# Designing a minibinder against an IPExxxVDY family protein

The target is an IPExxxVDY family protein from Bacteroidota.

Target sequence: MAKTVLRLDDSDKFDFILIGIVCFHNDYRICREINISLDIKMVRMNDFDVFNNKRMETQGFAFFQYLSKEFDEFCLVANKNPKGILIPEQKQMDYFLMIRQGQHQYDSDELVHQLKNTNTVLGAYKLDVTQLKSKENLVF

Starting binder: DKAEKILEAFKKLKEAREAGKAPTEEEVKKFYKIMSGNSDKFMKVSRSLGKDDRKLFKRIFHKVIKFIKEIFEDQ

The two are predicted to dock like this:
């Protein structure tokens, strides 16, 4: 009985799929190609703002989002802008795709396979969010 | 109004979280039912919230989805 209780703590803060993407094309182009490949409809949102304590300034990164009717959330975020890098320990990645599962189950290996076959995508890599020092910058 | 009901339900769950309390299964099912079929209203409410509340709102709802799925699959 106690094992079926919904806990509202932060234990699931990083419970999402994270895929790093290497792509030398602009954000609108990669977003469109991923939309086609995954049959989703991410749209450009306001930049994702992160405060950089070292530089004492806010850094905005290109951000795209889609929420399905089944509450599956897809977010694409640029790792780089002229002022900095969102996840410095993964500076080789140009974009991150985050999937927070709703009613559907997604297989991260299958998603990586689909992304590797997506136009403009040079590489796609499953990442363990919990091993990233900058993981707080991936909570949208 | 469905958006108002969603926001009201979120505020109650946020209060429960701050108090360190778990909602009852019935409260969780009620929240899920209000949200089901209303993803457009979910996004409207989400966008109306401040940055921290928006993140919490989305995370709480995904917890609810996972919880409901586990209960349904166990039956």
């Amino acid at each position: 009985m106690a094992k079926t209780v919904l806990r509202l703590d932060d234990s699931d803060k990083f419970d999402f799929i994270l895929i790093g993407i290497v792509c030398f094309h602009n954000d609108y182009r990669i977003c469109r190609e991923i939309n086609i490949s995954l049959d989703i409809k991410m749209v450009r949102m306001n930049d994702f703002d992160v405060f950089n304590n070292k530089r004492m300034e806010t850094q905005g990164f290109a951000f795209f989002q889609y929420l399905s009717k089944e509450f599956d959330e897809f977010c694409l975020v640029a790792n780089k802008n002229p002022k900095g890098i969102l996840i410095p320990e993964q500076k080789q990645m140009d974009y991150f795709l985050m999937i927070r599962q709703g009613q559907h189950q997604y297989d991260s290996d299958e998603l990586v396979h689909q992304l590797k076959n997506t136009n403009t995508v040079l590489g796609a890599y499953k990442l363990d969010v919990t091993q990233l020092k900058s993981k707080e910058n991936l909570v949208f | 109004d469905k958006a108002e009901k969603i926001l009201e339900a979120f505020k109650k769950l946020k209060e429960a979280r701050e108090a360190g309390k778990a909602p009852t299964e019935e409260e969780v099912k009620k929240f899920y039912k209000i949200m089901s079929g209303n993803s457009d209203k979910f996004m409207k409410v989400s966008r109306s919230l401040g940055k921290d509340d928006r993140k919490l709102f989305k995370r709480i709802f995904h917890k609810v989805i996972k919880f409901i799925k586990e209960i349904f699959e166990d039956q």

All structures and binding effects described here are computed, and none has been measured.

## Helix 4 and its neighbours

Round 1 makes the edit Phe67→Lys in the binder's helix 4, and the design is predicted to bind better. Phenylalanine lies across the target's Thr4, Val5 and Leu6, whereas lysine touches only Leu6. Elsewhere, binder Leu13 reaches target Leu8 and binder Met43 reaches target Gln65, while other contacts lapse. The contacts do not clearly explain the gain, though a flexible, charged residue may suit this loop better than a rigid ring. This design becomes the reference.

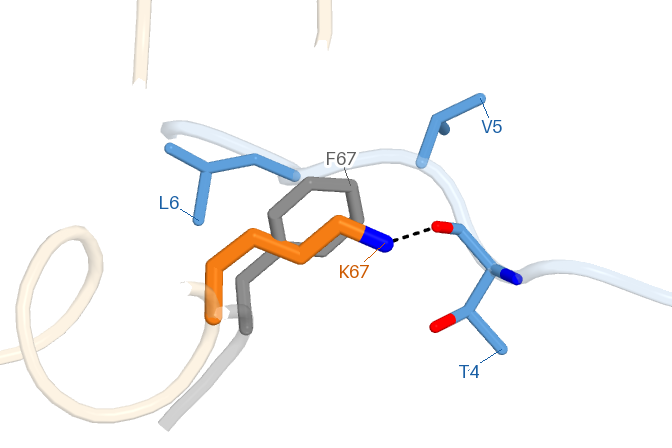
Phe67→Lys beside target Thr4, Val5 and Leu6, with the old side chain gray, the new one orange and target residues blue. Here and below, any dashes link polar atoms that lie close in one sampled model; only those that persist from model to model count as bonds in the text.

Round 2 tries Lys58→Phe, also in helix 4, and ranks higher. Lysine forms a salt bridge with target Glu73. Phenylalanine gives that up but rests against both Glu73 and Gln65, and binder Lys55 now meets target Phe48. Covering these strand residues with a ring may be worth more than the charge pair. Phe58 joins the reference.

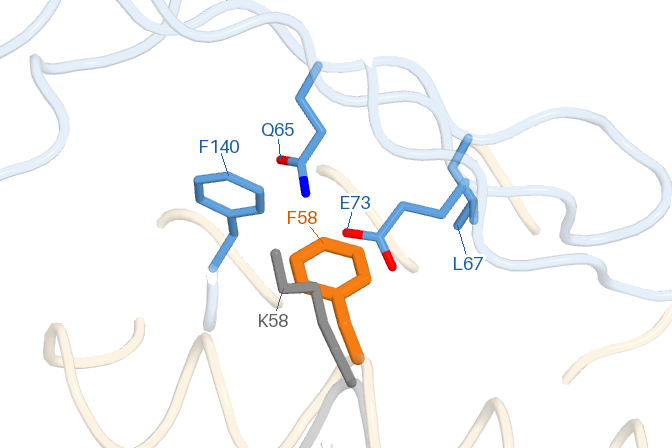
Lys58→Phe with target Gln65, Leu67, Glu73 and Phe140.

Round 3 pairs Ala16→Lys in helix 1 with His62→Tyr in helix 4, giving what is expected to be a weaker binder. Position 16 only grazes target Leu8 either way. Tyr62 stays against target Arg100, but its hydrogen bond goes to the backbone of Phe71, where histidine's goes to that of Gln101. Binder Leu13, Met35 and Met43 each lose contact with a partner. This round cannot separate the edits, and neither is kept.

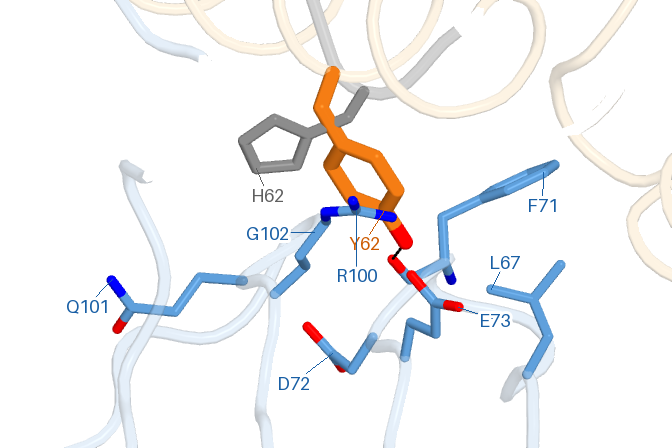
His62→Tyr near target Phe71, Arg100 and Gln101.

## The loop after helix 1

Round 4 combines Lys11→Leu in helix 1 with Pro23→Leu in the following loop. The result ranks higher. Position 11 has no lasting contact with the target before or after. Leu23 retains proline's contacts with target Leu6 and Leu8 and adds backbone hydrogen bonds with Val5 and Leu6, while binder Ala22 and Thr24 settle against target Thr4, Arg7 and Ala2.

Proline lacks a backbone NH, so replacing it plausibly lets the chains pair like strands. Leu11 could also contribute, however, since neither edit is tested alone. Both enter the reference.

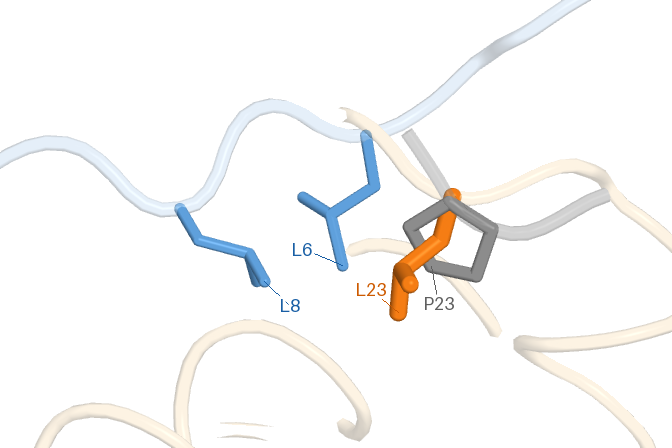
Pro23→Leu beside target Leu6 and Leu8.

## Facing the target's strands

Round 5 applies His62→Tyr alone, and predicted binding is essentially unchanged. Tyrosine again stays against target Arg100, exchanging the Gln101 backbone hydrogen bond for bonds to the Phe71 and Glu73 backbones. Binder Tyr32 and Lys55 lose hydrogen bonds elsewhere, so this looks like an even trade. It casts suspicion on Lys16 in round 3, although the reference has changed since then. His62 stays.

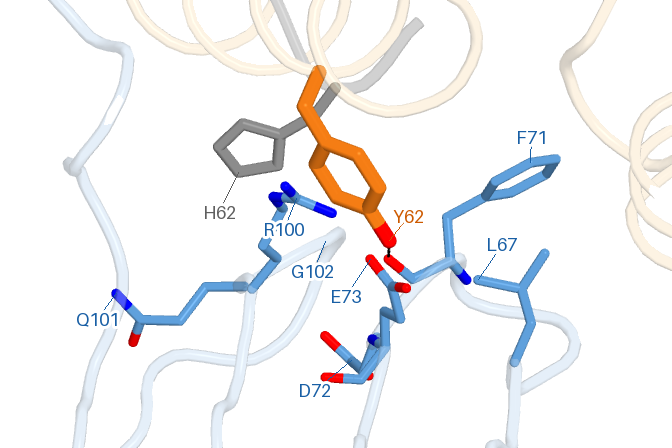
His62→Tyr with target Phe71, Glu73, Arg100 and Gln101.

With Phe58→Tyr, round 6 is predicted to bind worse. The ring still meets target Gln65 and Glu73, but the added hydroxyl gains no hydrogen bond, and binder Met43 and Lys55 lose touch with target Met45 and Phe48. Sheltering a polar group without a partner may be costly here. The reference keeps Phe58.

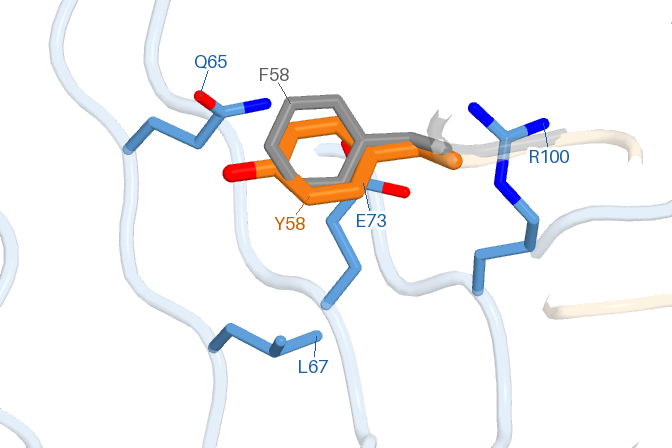
Phe58→Tyr with target Gln65, Leu67, Glu73 and Arg100.

Round 7 introduces Lys51→Gln in helix 4 and ranks level with the reference. Lysine touches target Asp49; glutamine also bonds to its backbone and reaches Phe48. Other contacts come and go, including the loss of binder Phe42's contact with target Leu67. The positive charge appears dispensable, but the edit is not adopted.

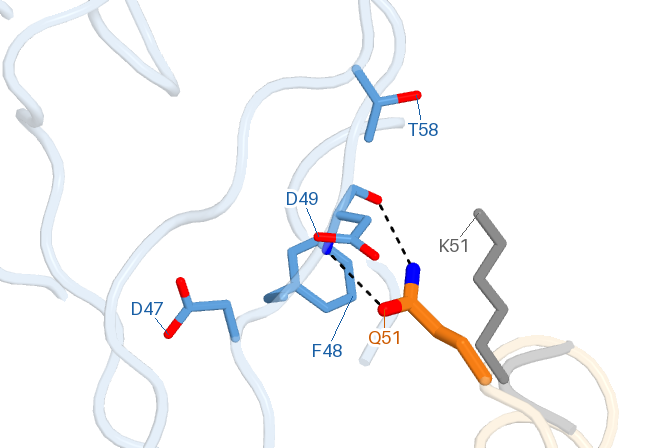
Lys51→Gln beside target Phe48 and Asp49.

Round 8 changes helix 3 with Ser39→Val and Met43→Gln, and the design ranks lower. Valine extends serine's contacts with target Lys69 and Phe71 to Leu67 and Ser68. Glutamine keeps only Leu67, where methionine also reaches Met45 and Gln65. A polar amide may suit this largely nonpolar patch poorly, or the branched valine may strain the helix. Both edits are dropped.

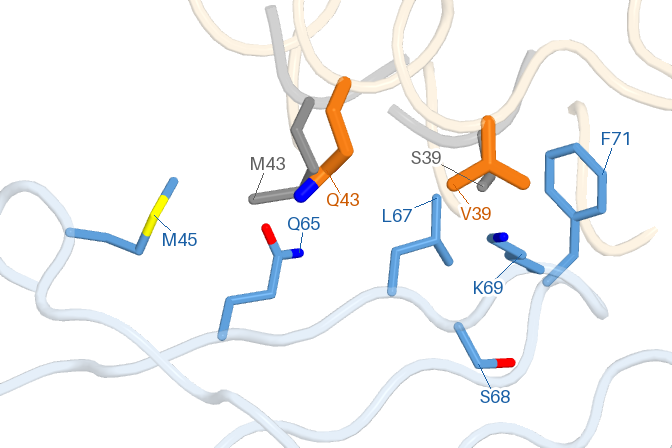
Ser39→Val and Met43→Gln with target Met45, Gln65, Leu67, Lys69 and Phe71.

## Along the target's N-terminal segment

Round 9 makes Glu25→Val and Val28→Asn in helix 2. A weaker binder is expected. Position 25 shifts from target Val5 to Thr4, and Asn28 only brushes the Leu6 that valine sits against. Binder Leu23 also loses its backbone bond with target Val5. Poorer nonpolar cover may loosen the pairing, though either edit could be responsible, and the reference stands.

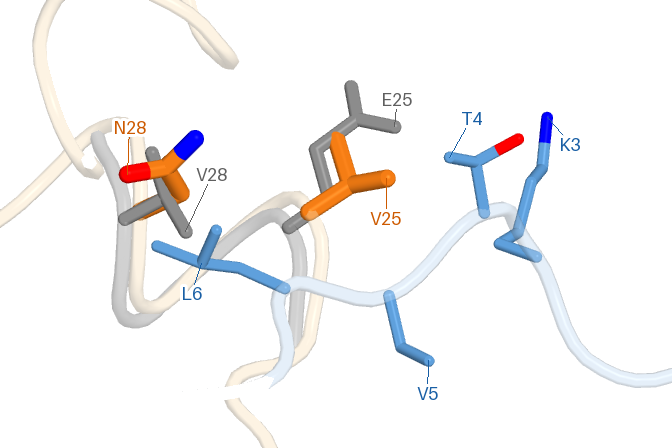
Glu25→Val and Val28→Asn beside target Thr4, Val5 and Leu6.

In round 10, the loop edit Ala22→Val leaves the ranking much as it was. Valine adds target Leu6 to alanine's contacts with Thr4 and Arg7, while binder Leu13 loses target Leu8. There seems to be room for the larger side chain but no net reward, so Ala22 remains.

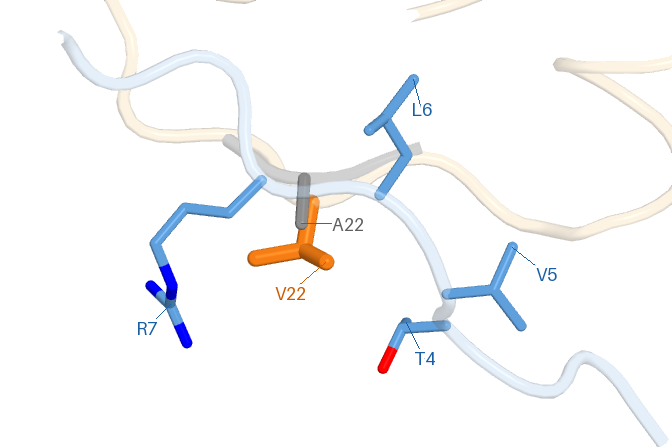
Ala22→Val with target Thr4, Leu6 and Arg7.

## The loop and helices around the site

Round 11 brings Ala22→Val and His62→Tyr together, with no appreciable change in predicted binding. Val22 again adds target Leu6, and Tyr62 again bonds to the Phe71 and Glu73 backbones. Binder Glu25 gains a backbone bond with target Lys3, but binder Tyr32 loses its bond to target Gln103. These individually neutral edits stay neutral together, and neither is retained.

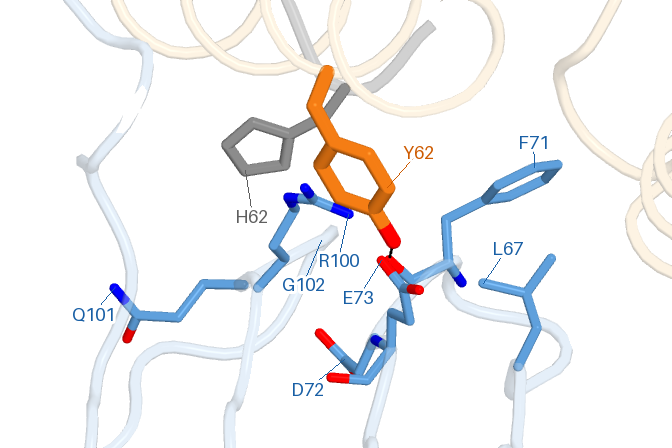
His62→Tyr amid target Phe71, Glu73, Arg100 and Gln101.

Round 12 tests Arg17→Trp in helix 1 and is predicted to bind worse. Arginine lies against target Leu8, bonds to its backbone and forms a salt bridge with Asp10. Tryptophan touches Leu8 and Asp9 but makes neither polar interaction, and binder Leu13 and Ile60 lose Leu8. This acidic loop seems to favor arginine's charge and hydrogen bonding over bulk. Arg17 stays.

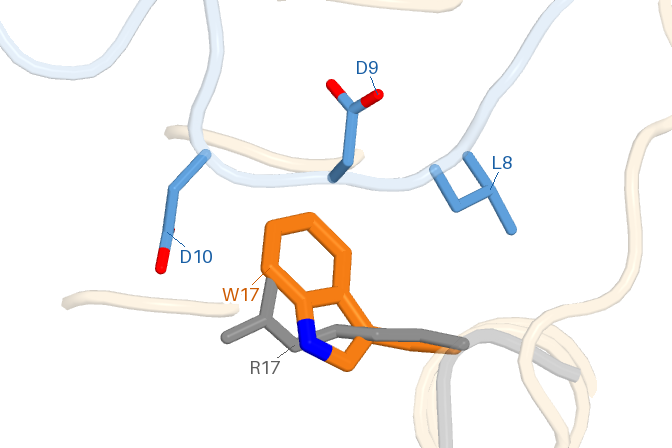
Arg17→Trp beside target Leu8, Asp9 and Asp10.

Round 13 joins Ala22→Val with Arg59→Leu in helix 4, and ranks alongside the reference. Val22 adds target Leu6 as before. Leu59 touches target Asp12, giving up arginine's salt bridge with Asp10 and contact with Lys13, while binder His62 and Lys63 gain hydrogen bonds. Since Val22 alone is neutral, this salt bridge appears replaceable. The reference is unchanged.

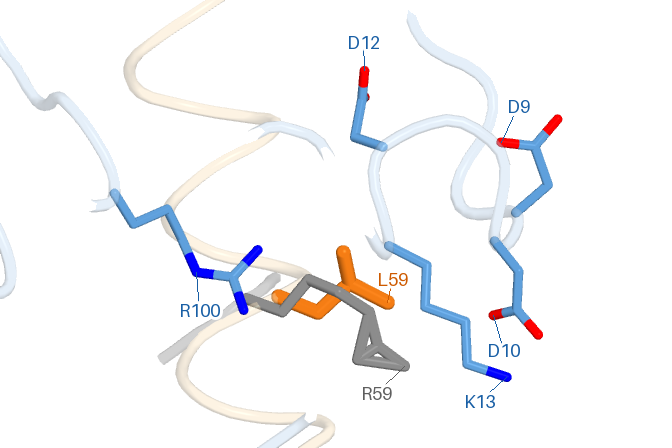
Arg59→Leu with target Asp10, Asp12 and Lys13.

For round 14, the edits are Ala22→Ser and Glu25→Ala, and predicted binding holds steady. Serine keeps target Thr4 but loses Arg7, and alanine touches Val5 just as glutamate does. Both positions seem tolerant of small side chains, but neither edit carries forward.

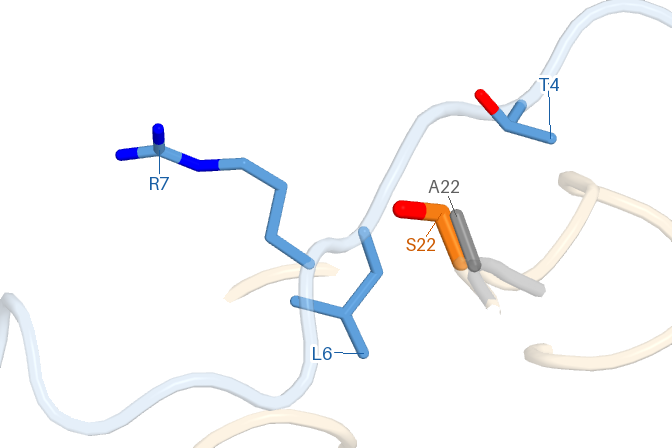
Ala22→Ser with target Thr4, Leu6 and Arg7.

## Around target Phe71 and Leu8

Round 15 places Ile65→Glu in helix 4, and the design ranks lower. Glutamate keeps isoleucine's contacts with target Phe71 and Gly102 and adds a hydrogen bond to Gln103, which binder Tyr32 stops bonding to. The likely cost is removing water from a charged group beside an aromatic ring. Ile65 is retained.

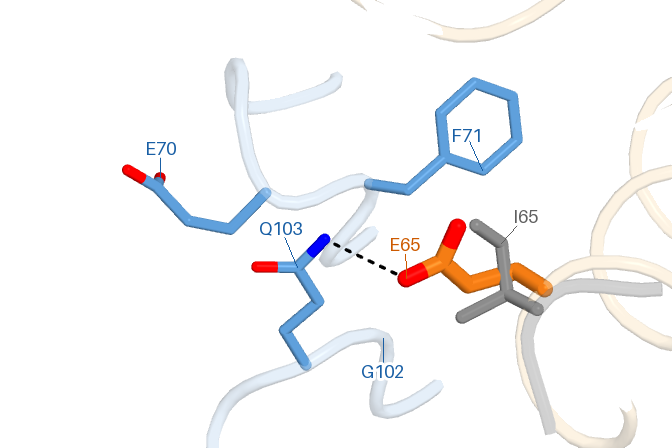
Ile65→Glu with target Phe71, Gly102 and Gln103.

Round 16 combines Leu13→Lys in helix 1 with Arg59→Met, and is expected to give a weaker binder. The new lysine scarcely reaches target Leu8, which leucine rests against. Met59 loses the salt bridge to target Asp10 and only skims that loop. Because leucine is tolerated at 59, the lost cover over Leu8 is the likelier cause, though neither edit is isolated. Both are discarded.

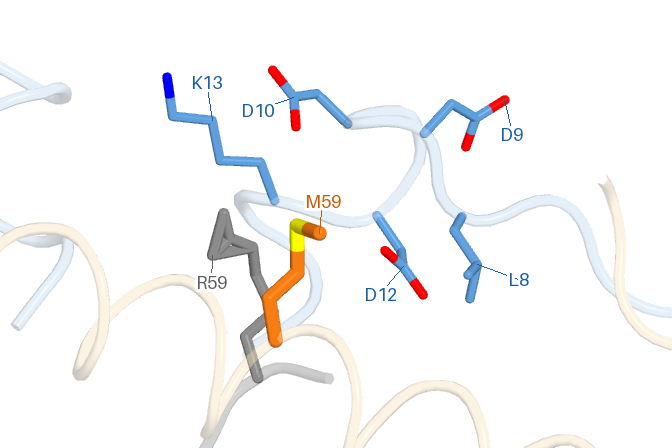
Arg59→Met near target Leu8, Asp9, Asp10, Asp12 and Lys13.

## What the target asks of a binder

The best design is the reference from round 4, carrying Lys11→Leu, Pro23→Leu, Lys58→Phe and Phe67→Lys. It ranks far higher than the start, and its interface is predicted with confidence.

Final binder: DKAEKILEAFLKLKEAREAGKALTEEEVKKFYKIMSGNSDKFMKVSRSLGKDDRKLFFRIFHKVIKKIKEIFEDQ

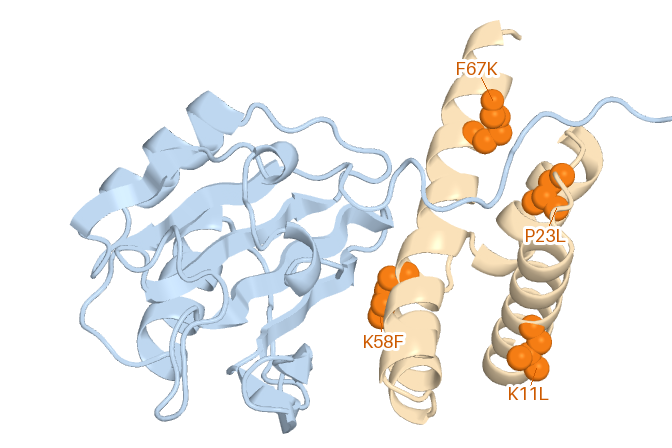
The final complex, with the target pale blue, the binder pale orange and side chains that differ from the start as orange spheres.

Along the target's N-terminal segment, the predictions favor nonpolar cover for Leu6 and Leu8 from binder Leu13, Leu23 and Val28, a backbone at 23 that can pair with the target's, and lysine over phenylalanine at 67. The evidence for 13, 23 and 28 comes from paired edits. Beside the target's acidic residues, they favor Arg17, while binder Lys63 and Lys66 make further salt bridges that remain untested.

On the target's strands, they favor nonpolar side chains: Phe58 over Gln65 and Glu73, Ile65 against Phe71 and, less certainly, Met43 against Met45 and Leu67. Binder positions 22, 25, 51, 59 and 62 tolerate some substitutions without predicted gain.

The predictions argue against lysine or tyrosine at 58, tryptophan at 17, glutamate at 65 and, more tentatively, polar replacements at 13, 28 and 43.